# Fitting an antibody Fv to the helical face of VacJ

The surface this antibody covers is a mostly helical patch of VacJ from an unclassified Candidatus Nitrotoga, where acidic and basic side chains lie beside a few hydrophobic ones. All structures here, and all verdicts on whether binding rises, falls or holds, are computed rather than measured.

Target sequence: MNEALRFTLNRSAMQLICKQPYLDWANSFDLTQSGIWTLEQLNDDNDIFMIPQFVDPRDSVKWVEERWHVFFDNMLFDWETDETVWPKNRTLKMFLEWFDIQIHSLVWDMANEPLTIEDWSGEDNVGEDEPNGMLH

Starting Fv: VH: QVQLQQSGAELVKPGASVKISCKASGYDLEFVYYNWVKQRPGKGLEWIGQISTYSGIINYNGKFKGKATLTADKSSSTAYMQFSSLTSEDSAVYFCARLDIDTPDNPIYWGQGTTLTVSS VL: DIQMTQTTSSLSASLGDRVSISCRASQDIRKELNWYQQKPDGTVKLLIHYASNLASGVPSRFSGSGFGTDYSLTITNLEQEDIATYFCQQFAGLPHTFGAGTKLEIK

Co-folded model of the target and the binder:
């Protein structure tokens, strides 16, 4: 009989589910690539963001919405690092039109190895002028 | 340009209730929070809580839970804070501050403050 | 609760001077900190959001810096209108909390 280690983190997980506007923007760059992306393909293996844990799940959504710009930048950067082609005049309203916020309240650590943290704030220097210390 | 106008100064007896209003003028935005802050000399600033007018979510500082009640009327662009069972410890200046989270700048505008005096 | 400490309660400086006002958090707040100015008449406005971002309409002689637990507001080329009390405020955790303030006077 196998005894599994069962630890929770003091985090919730958040996933942004891409909607049609994000897909349309992403497909606007595919001038020479084979095939056009679909929402199903785009939403296969999305990033997971660890966020603070809250008793009320509505506070988790609120926390993300208060920081929507950070998450929008991350989703755009993952697709295209040239900020000159990013949508202009971004708003929270636009963010909620482009993505659904999906919260998973419990994160279980089932691994045997200790959790380690890597700092990526200074890693990506591909012509970006943004301050280090943000995701990406 | 947003301006916040708070209701006038209040002088009340211990045990009374009071309701302070905070009316926003200028352009109206969908995604705003109204924050409330207590200022007493020598005690610093205390965050009382905030109300989201688009989601209805209210967060209280636990110190003020049960003491303060936050409400808002989106149609009149007015936020309210009601205190009950007032004591001399509630004498302070109370501010509202409106946070706009729709734009990345997250602008915050403060009302002029409302002085509350509870006679001891 | 996250405690915010401004150890200097008052400051005197001359017109044209450079001053720095410190703010320390009891834990890492990841730059989730604002600076506010309260004029002697009691009016309050936002100066700096997210530790370093200048709010709209605020003169460029104001700047913010810091990370982790240690933050500062810097004012250069002091002007008469800078007579005020300056507060830091964290928004990283609930409840939001303020420093005790630093009163700036011009000699």
């Amino acid at each position: 009989m196998n005894e599994a280690l069962r630890f929770t983190l003091n985090r919730s997980a958040m996933q942004l589910i891409c909607k049609q506007p994000y897909l349309d923007w992403a497909n606007s760059f595919d001038l020479t690539q084979s095939g056009i992306w679909t929402l199903e393909q785009l939403n296969d293996d999305n990033d997971i963001f660890m966020i603070p844990q809250f008793v009320d799940p509505r506070d988790s959504v609120k926390w993300v919405e208060e920081r929507w710009h950070v998450f929008f930048d991350n989703m755009l950067f993952d697709w295209e690092t040239d900020e000159t082609v990013w949508p202009k005049n971004r708003t929270l309203k636009m963010f909620l039109e482009w993505f659904d916020i999906q919260i998973h309240s419990l994160v279980w650590d089932m691994a045997n190895e200790p959790l380690t943290i890597e700092d990526w704030s200074g890693e990506d220097n591909v012509g970006e002028d943004e301050p280090n210390g943000m995701l990406h | 340009q947003v301006q916040l106008q708070q209701s006038g100064a209040e002088l009340v007896k211990p045990g009374a209730s009071v309701k302070i209003s905070c009316k926003a003028s200028g352009y109206d935005l969908e995604f705003v929070y109204y924050n409330w802050v207590k200022q007493r000399p020598g005690k610093g600033l205390e965050w009382i809580g905030q109300i989201s007018t688009y989601s209805g979510i209210i967060n209280y500082n636990g110190k003020f839970k049960g003491k303060a009640t936050l409400t808002a009327d989106k149609s009149s662009s007015t936020a309210y804070m009601q205190f009950s069972s007032l004591t001399s410890e509630d004498s302070a200046v109370y501010f509202c501050a409106r946070l706009d989270i729709d734009t990345p700048d997250n602008p915050i505008y403060w009302g002029q403050g409302t002085t509350l005096t509870v006679s001891s | 609760d996250i405690q915010m400490t401004q150890t200097t309660s008052s400051l005197s400086a001359s017109l044209g001077d450079r001053v720095s006002i410190s703010c320390r958090a009891s834990q890492d707040i990841r730059k989730e900190l604002n600076w506010y100015q309260q004029k002697p008449d009691g009016t309050v406005k936002l100066l700096i959001h997210y530790a370093s971002n200048l709010a709209s309409g605020v003169p460029s002689r104001f700047s913010g810096s810091g990370f982790g637990t240690d933050y500062s507001l810097t004012i250069t080329n002091l002007e008469q209108e800078d007579i005020a009390t300056y507060f830091c405020q964290q928004f990283a955790g609930l409840p939001h909390t303020f420093g005790a303030g630093t009163k700036l006077e011009i000699k």

Numbering runs sequentially along each chain, not by an antibody scheme. Each round modifies the working design, meaning the best so far.

## CDR-H2 and the contacts around target E65 to R67

Round 1 makes heavy-chain S55→L / light-chain Y50→R. The serine only grazes target R58, and the tyrosine target R67. One would expect this variant to bind far more weakly than the working design, so it is dropped.

The leucine packs against target K62 and hydrogen-bonds through its backbone to R58, while heavy-chain Y33 and N59 lose hydrogen bonds to target E66 and K62, respectively. The arginine bonds to the target's E66 backbone but sits near R67. Charge repulsion may contribute, though neither substitution is isolated.

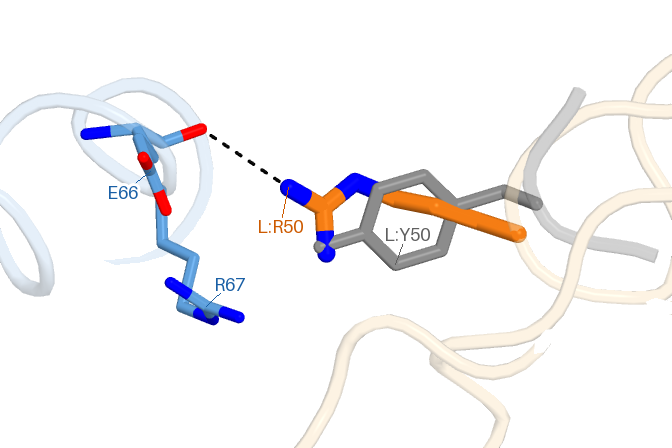
Light-chain Y50→R, with the old side chain gray, the new one orange, and target E66 and R67 blue. Dashes in these pictures mark polar contacts in a single prediction; some don't hold up in repeat predictions, and the text doesn't count them.

Round 2 tries light-chain E32→R / Y50→L. The glutamate forms a salt bridge with target R67, which the tyrosine brushes. Against the working design, the variant is predicted to bind far more weakly and is discarded. No reliable pose emerges, but trading a salt bridge for two facing positive charges is a plausible cause.

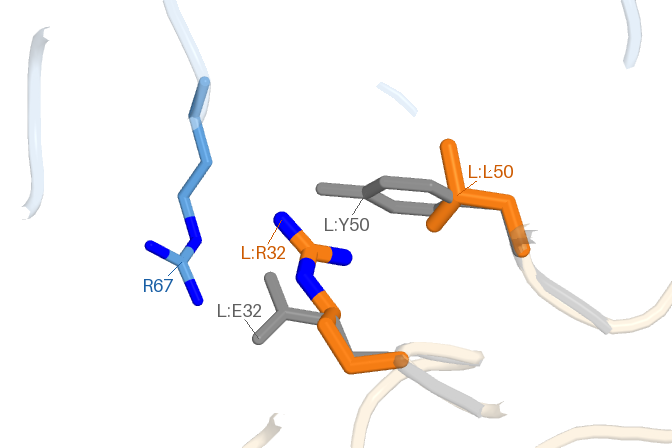
Light-chain E32→R / Y50→L laid onto the earlier pose, beside target R67.

Round 3 brings heavy-chain Y54→R / N106→Q. The tyrosine hydrogen-bonds to target E65, and the asparagine hardly reaches target E66. Modelling places the pair above the working design, and both substitutions are carried forward.

The arginine now makes a salt bridge with target E65, and the glutamine, one methylene longer than asparagine, hydrogen-bonds to the target's E66 backbone. Either could explain the gain, which comes despite heavy-chain Y33 losing its hydrogen bond to target E66.

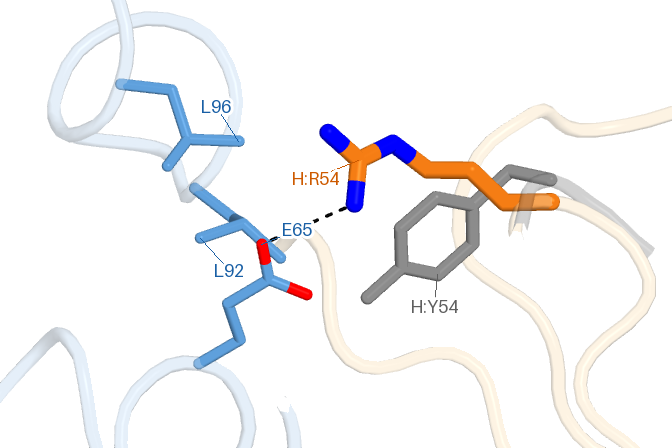
Heavy-chain Y54→R with target E65, L92 and L96.

## CDR-H3 and the target loop

Round 4 installs heavy-chain D102→E / P104→R. The aspartate rests against target T91 and hydrogen-bonds to the backbone of L92 and K93; the proline lies on target W68. Predicted affinity improves, and this becomes the working design.

The glutamate keeps the packing and the backbone-to-backbone bond with target L92, exchanging the other backbone contacts for a hydrogen bond to T91. The arginine lies against target H69 and forms a salt bridge with D73, although target R90 is close. The new charge pair may outweigh that repulsion, but the credit belongs to both substitutions together.

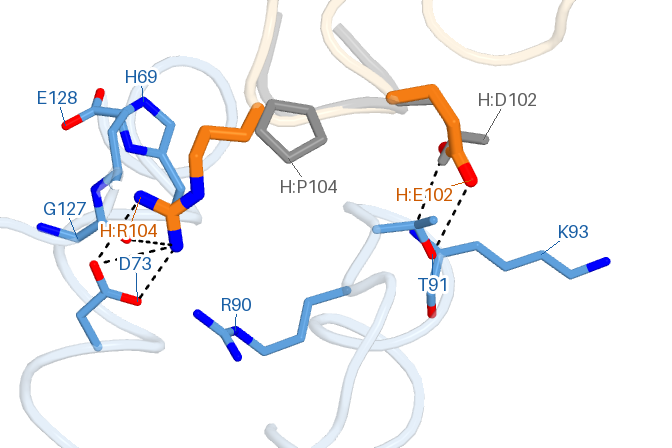
Heavy-chain D102→E / P104→R among target H69, D73, R90, T91 and K93.

## Around target K62

Round 5 combines heavy-chain S52→Y / light-chain A92→S. The serine has no stable target contact, and the alanine skims target W63 and R67. With these installed, the Fv is predicted to be a roughly equivalent binder, so the working design stays.

The tyrosine packs against target K62 and hydrogen-bonds to E65, and nearby heavy-chain residues gain contacts too. The new serine remains peripheral. The contacts do not explain the lack of improvement.

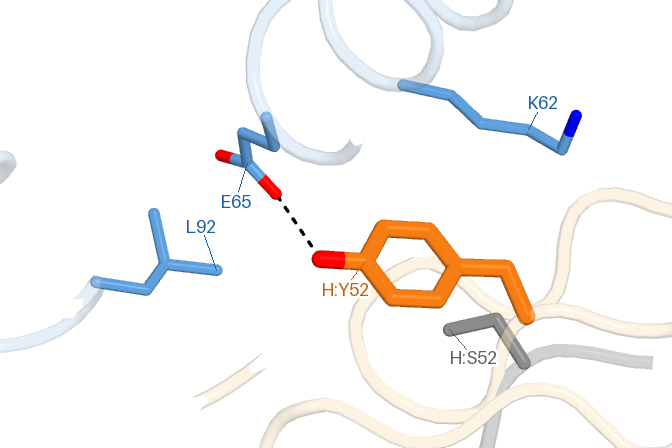
Heavy-chain S52→Y with target K62, E65 and L92.

Round 6 tests heavy-chain L29→S / S52→Y, where neither original residue steadily touches the target. One would expect about equally tight binding, and neither is kept. The tyrosine repeats its contacts, the new serine stays uninvolved, and heavy-chain I101 loses its packing against target E66. With either partner, this tyrosine adds contacts without evident benefit.

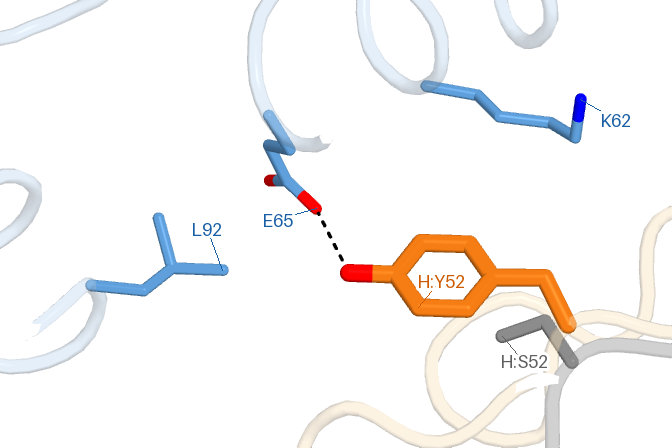
Heavy-chain S52→Y in this pairing, beside target K62, E65 and L92.

Round 7 removes hydroxyls with heavy-chain Y33→F / light-chain Y50→F. The former tyrosine sits against target K62 and E66; the latter has rested on target H69 since round 4. So, variant versus working design: predicted binding is about the same, and the tyrosines stay. Both phenylalanines preserve the packing, suggesting the hydroxyls are dispensable.

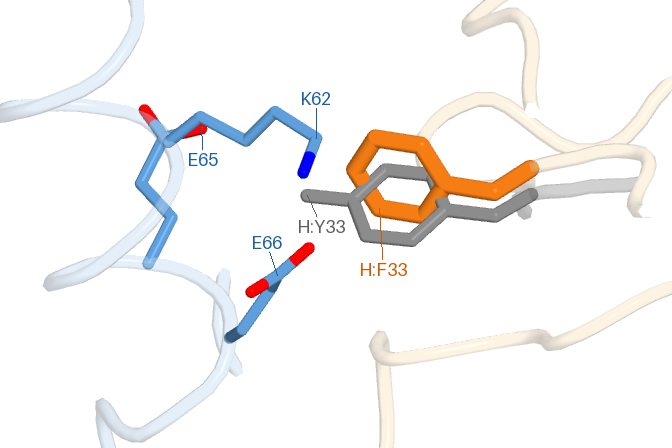
Heavy-chain Y33→F with target K62, E65 and E66.

## CDR-H3 and the light-chain edge

Round 8 makes heavy-chain I101→A / light-chain E32→K. The isoleucine nestles against target E65, E66 and L92, its backbone hydrogen-bonded to W68, while the glutamate pairs with target R67. The calculation puts this variant far below the working design, and it is set aside.

Its pose is too uncertain to read. Lost packing and repulsion from target R67 are both plausible, the latter echoing round 2.

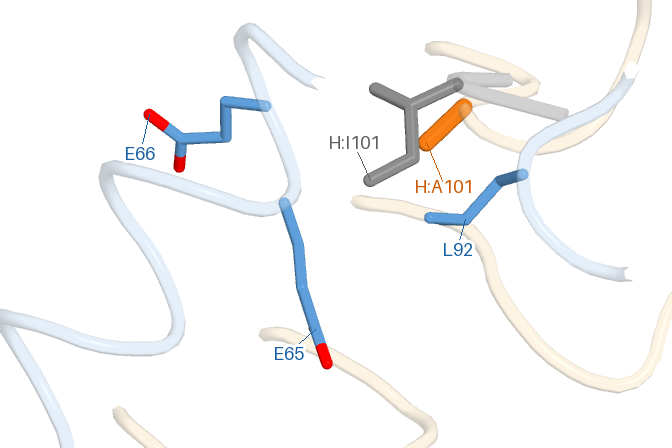
Heavy-chain I101→A superimposed on the earlier pose, with target E65, E66 and L92.

Round 9 tries light-chain Y50→G / A92→N, replacing the ring on target H69 and the alanine that skims target W63 and R67. Predicted affinity holds roughly steady, leaving the working design unchanged. Glycine gives up the contact and asparagine remains marginal, so the ring seems to contribute little.

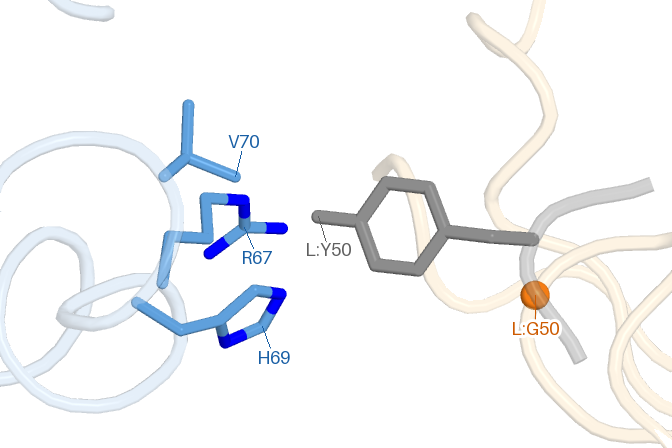
Light-chain Y50→G near target R67, H69 and V70.

Round 10 introduces heavy-chain T103→H / R104→I. The threonine grazes target W68, and the arginine contacts target H69 and D73, near R90. With these substitutions, the Fv is modelled as an inferior binder and is not kept.

The histidine only brushes target W68 and T91. The isoleucine packs against target W68 and H69 but cannot pair with D73, which suggests the salt bridge is worth more than this packing.

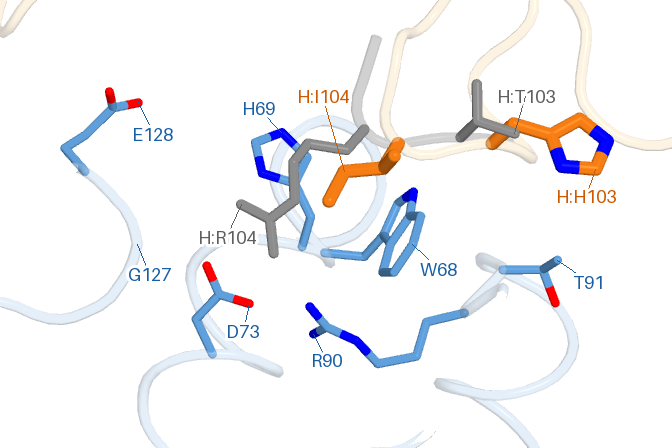
Heavy-chain T103→H / R104→I among target W68, H69, D73, R90 and T91.

## CDR-H1 and neighbouring CDR-H2

Round 11 makes heavy-chain F31→Y / Y33→Q. The phenylalanine covers target L92, K93 and L96, and the original tyrosine meets target K62 and E66. One would expect the variant to bind about as tightly as the working design, which stays. The new ring covers the same patch, while glutamine packs against and hydrogen-bonds to target E66, perhaps offsetting the lost K62 contact.

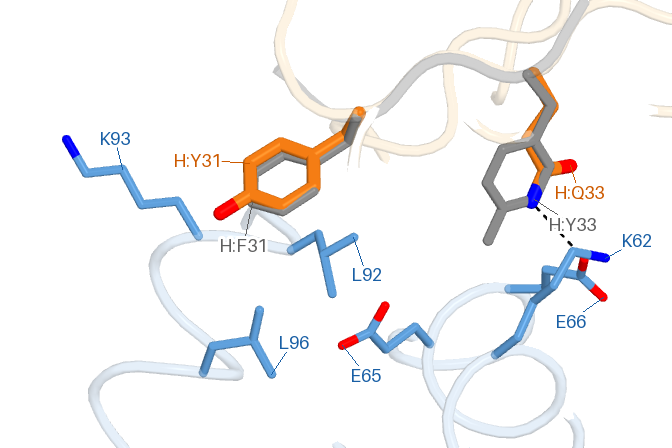
Heavy-chain F31→Y / Y33→Q with target K62, E66, L92, K93 and L96.

Round 12 replaces the same rings, on the same target patches, with heavy-chain F31→N / Y33→S. Compared with the working design, predicted binding is far weaker, and the pair is dropped.

The Fv adopts a different pose, where the asparagine has no lasting contact and the serine just reaches target V55. Small polar residues at both positions probably remove packing that holds the original orientation.

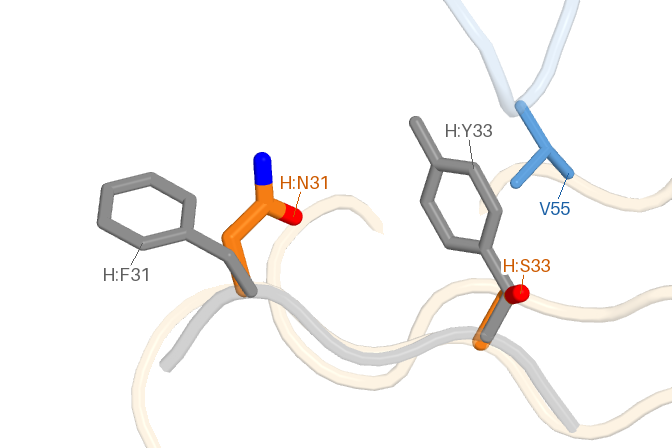
Heavy-chain F31→N / Y33→S near target V55, with the old binder laid onto the new pose.

Round 13 tests heavy-chain I57→R / N59→S. The isoleucine leans on target R58 and K62, and the asparagine hydrogen-bonds to target D59 and K62. Modelling ranks the variant far below the working design, so it is discarded. Without a dependable pose, one can only suspect that arginine repels its basic neighbours or that serine is too short to keep those bonds.

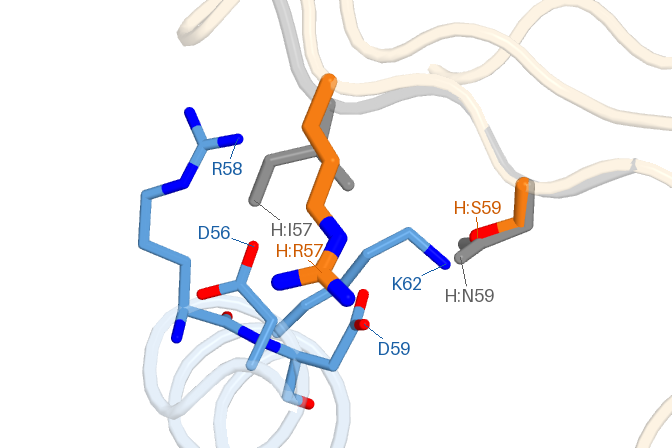
Heavy-chain I57→R / N59→S laid onto the earlier pose, with target D56, R58, D59 and K62.

Round 14 pairs heavy-chain Y33→K / light-chain N53→G. The tyrosine packs against target K62 and E66; the asparagine makes no consistent contact. Computed affinity declines, and the working design stands.

The lysine retains that packing and forms a salt bridge with target E66, but brings positive charge near K62. Heavy-chain I101 also loses contact with target E66, while the glycine stays uninvolved. Repulsion and disturbed packing may outweigh the new bridge.

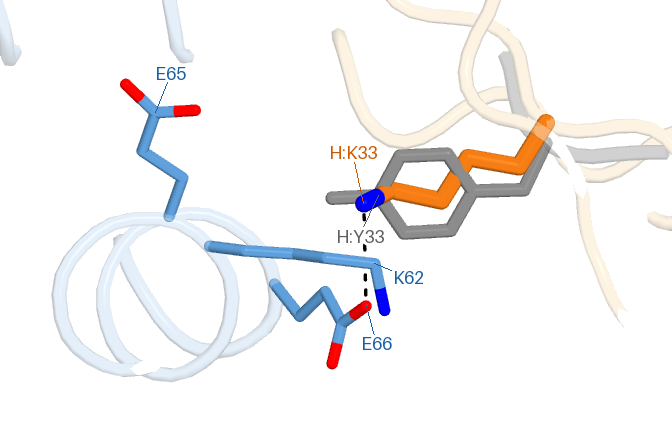
Heavy-chain Y33→K with target K62, E65 and E66.

## The whole interface

The best design comes from round 4, carries heavy-chain Y54→R / D102→E / P104→R / N106→Q, and is predicted to bind better than the start, with a confidently modelled interface.

Final Fv: VH: QVQLQQSGAELVKPGASVKISCKASGYDLEFVYYNWVKQRPGKGLEWIGQISTRSGIINYNGKFKGKATLTADKSSSTAYMQFSSLTSEDSAVYFCARLDIETRDQPIYWGQGTTLTVSS VL: DIQMTQTTSSLSASLGDRVSISCRASQDIRKELNWYQQKPDGTVKLLIHYASNLASGVPSRFSGSGFGTDYSLTITNLEQEDIATYFCQQFAGLPHTFGAGTKLEIK

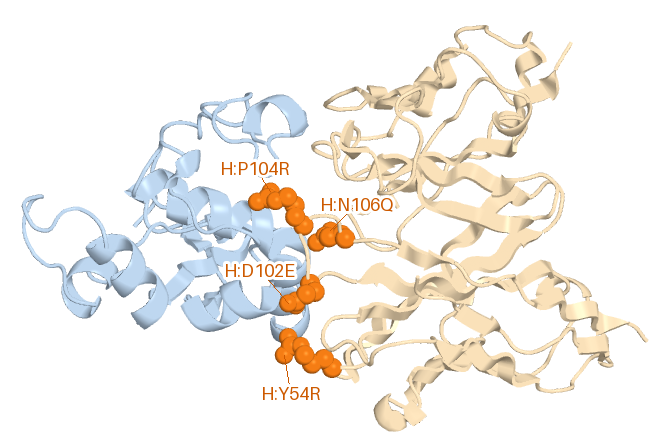
The final complex, with VacJ pale blue, the Fv pale orange and the substituted side chains as orange spheres.

The predictions favor complementary charges: heavy-chain R54 facing target E65, heavy-chain R104 facing target D73, and light-chain E32 facing target R67. On the heavy chain, they also favor an aromatic ring at 31, hydrophobic packing at 57 and 101, and hydrogen-bonding side chains at 50, 59, 102 and 106. Heavy-chain 33 accepts tyrosine, phenylalanine or glutamine, and light-chain 50 and 92 allow some variety.

Since substitutions come in pairs, individual preferences remain inferences. The predictions argue against placing positive charge near target R58, K62 or R67, and against shrinking both CDR-H1 rings to small polar residues.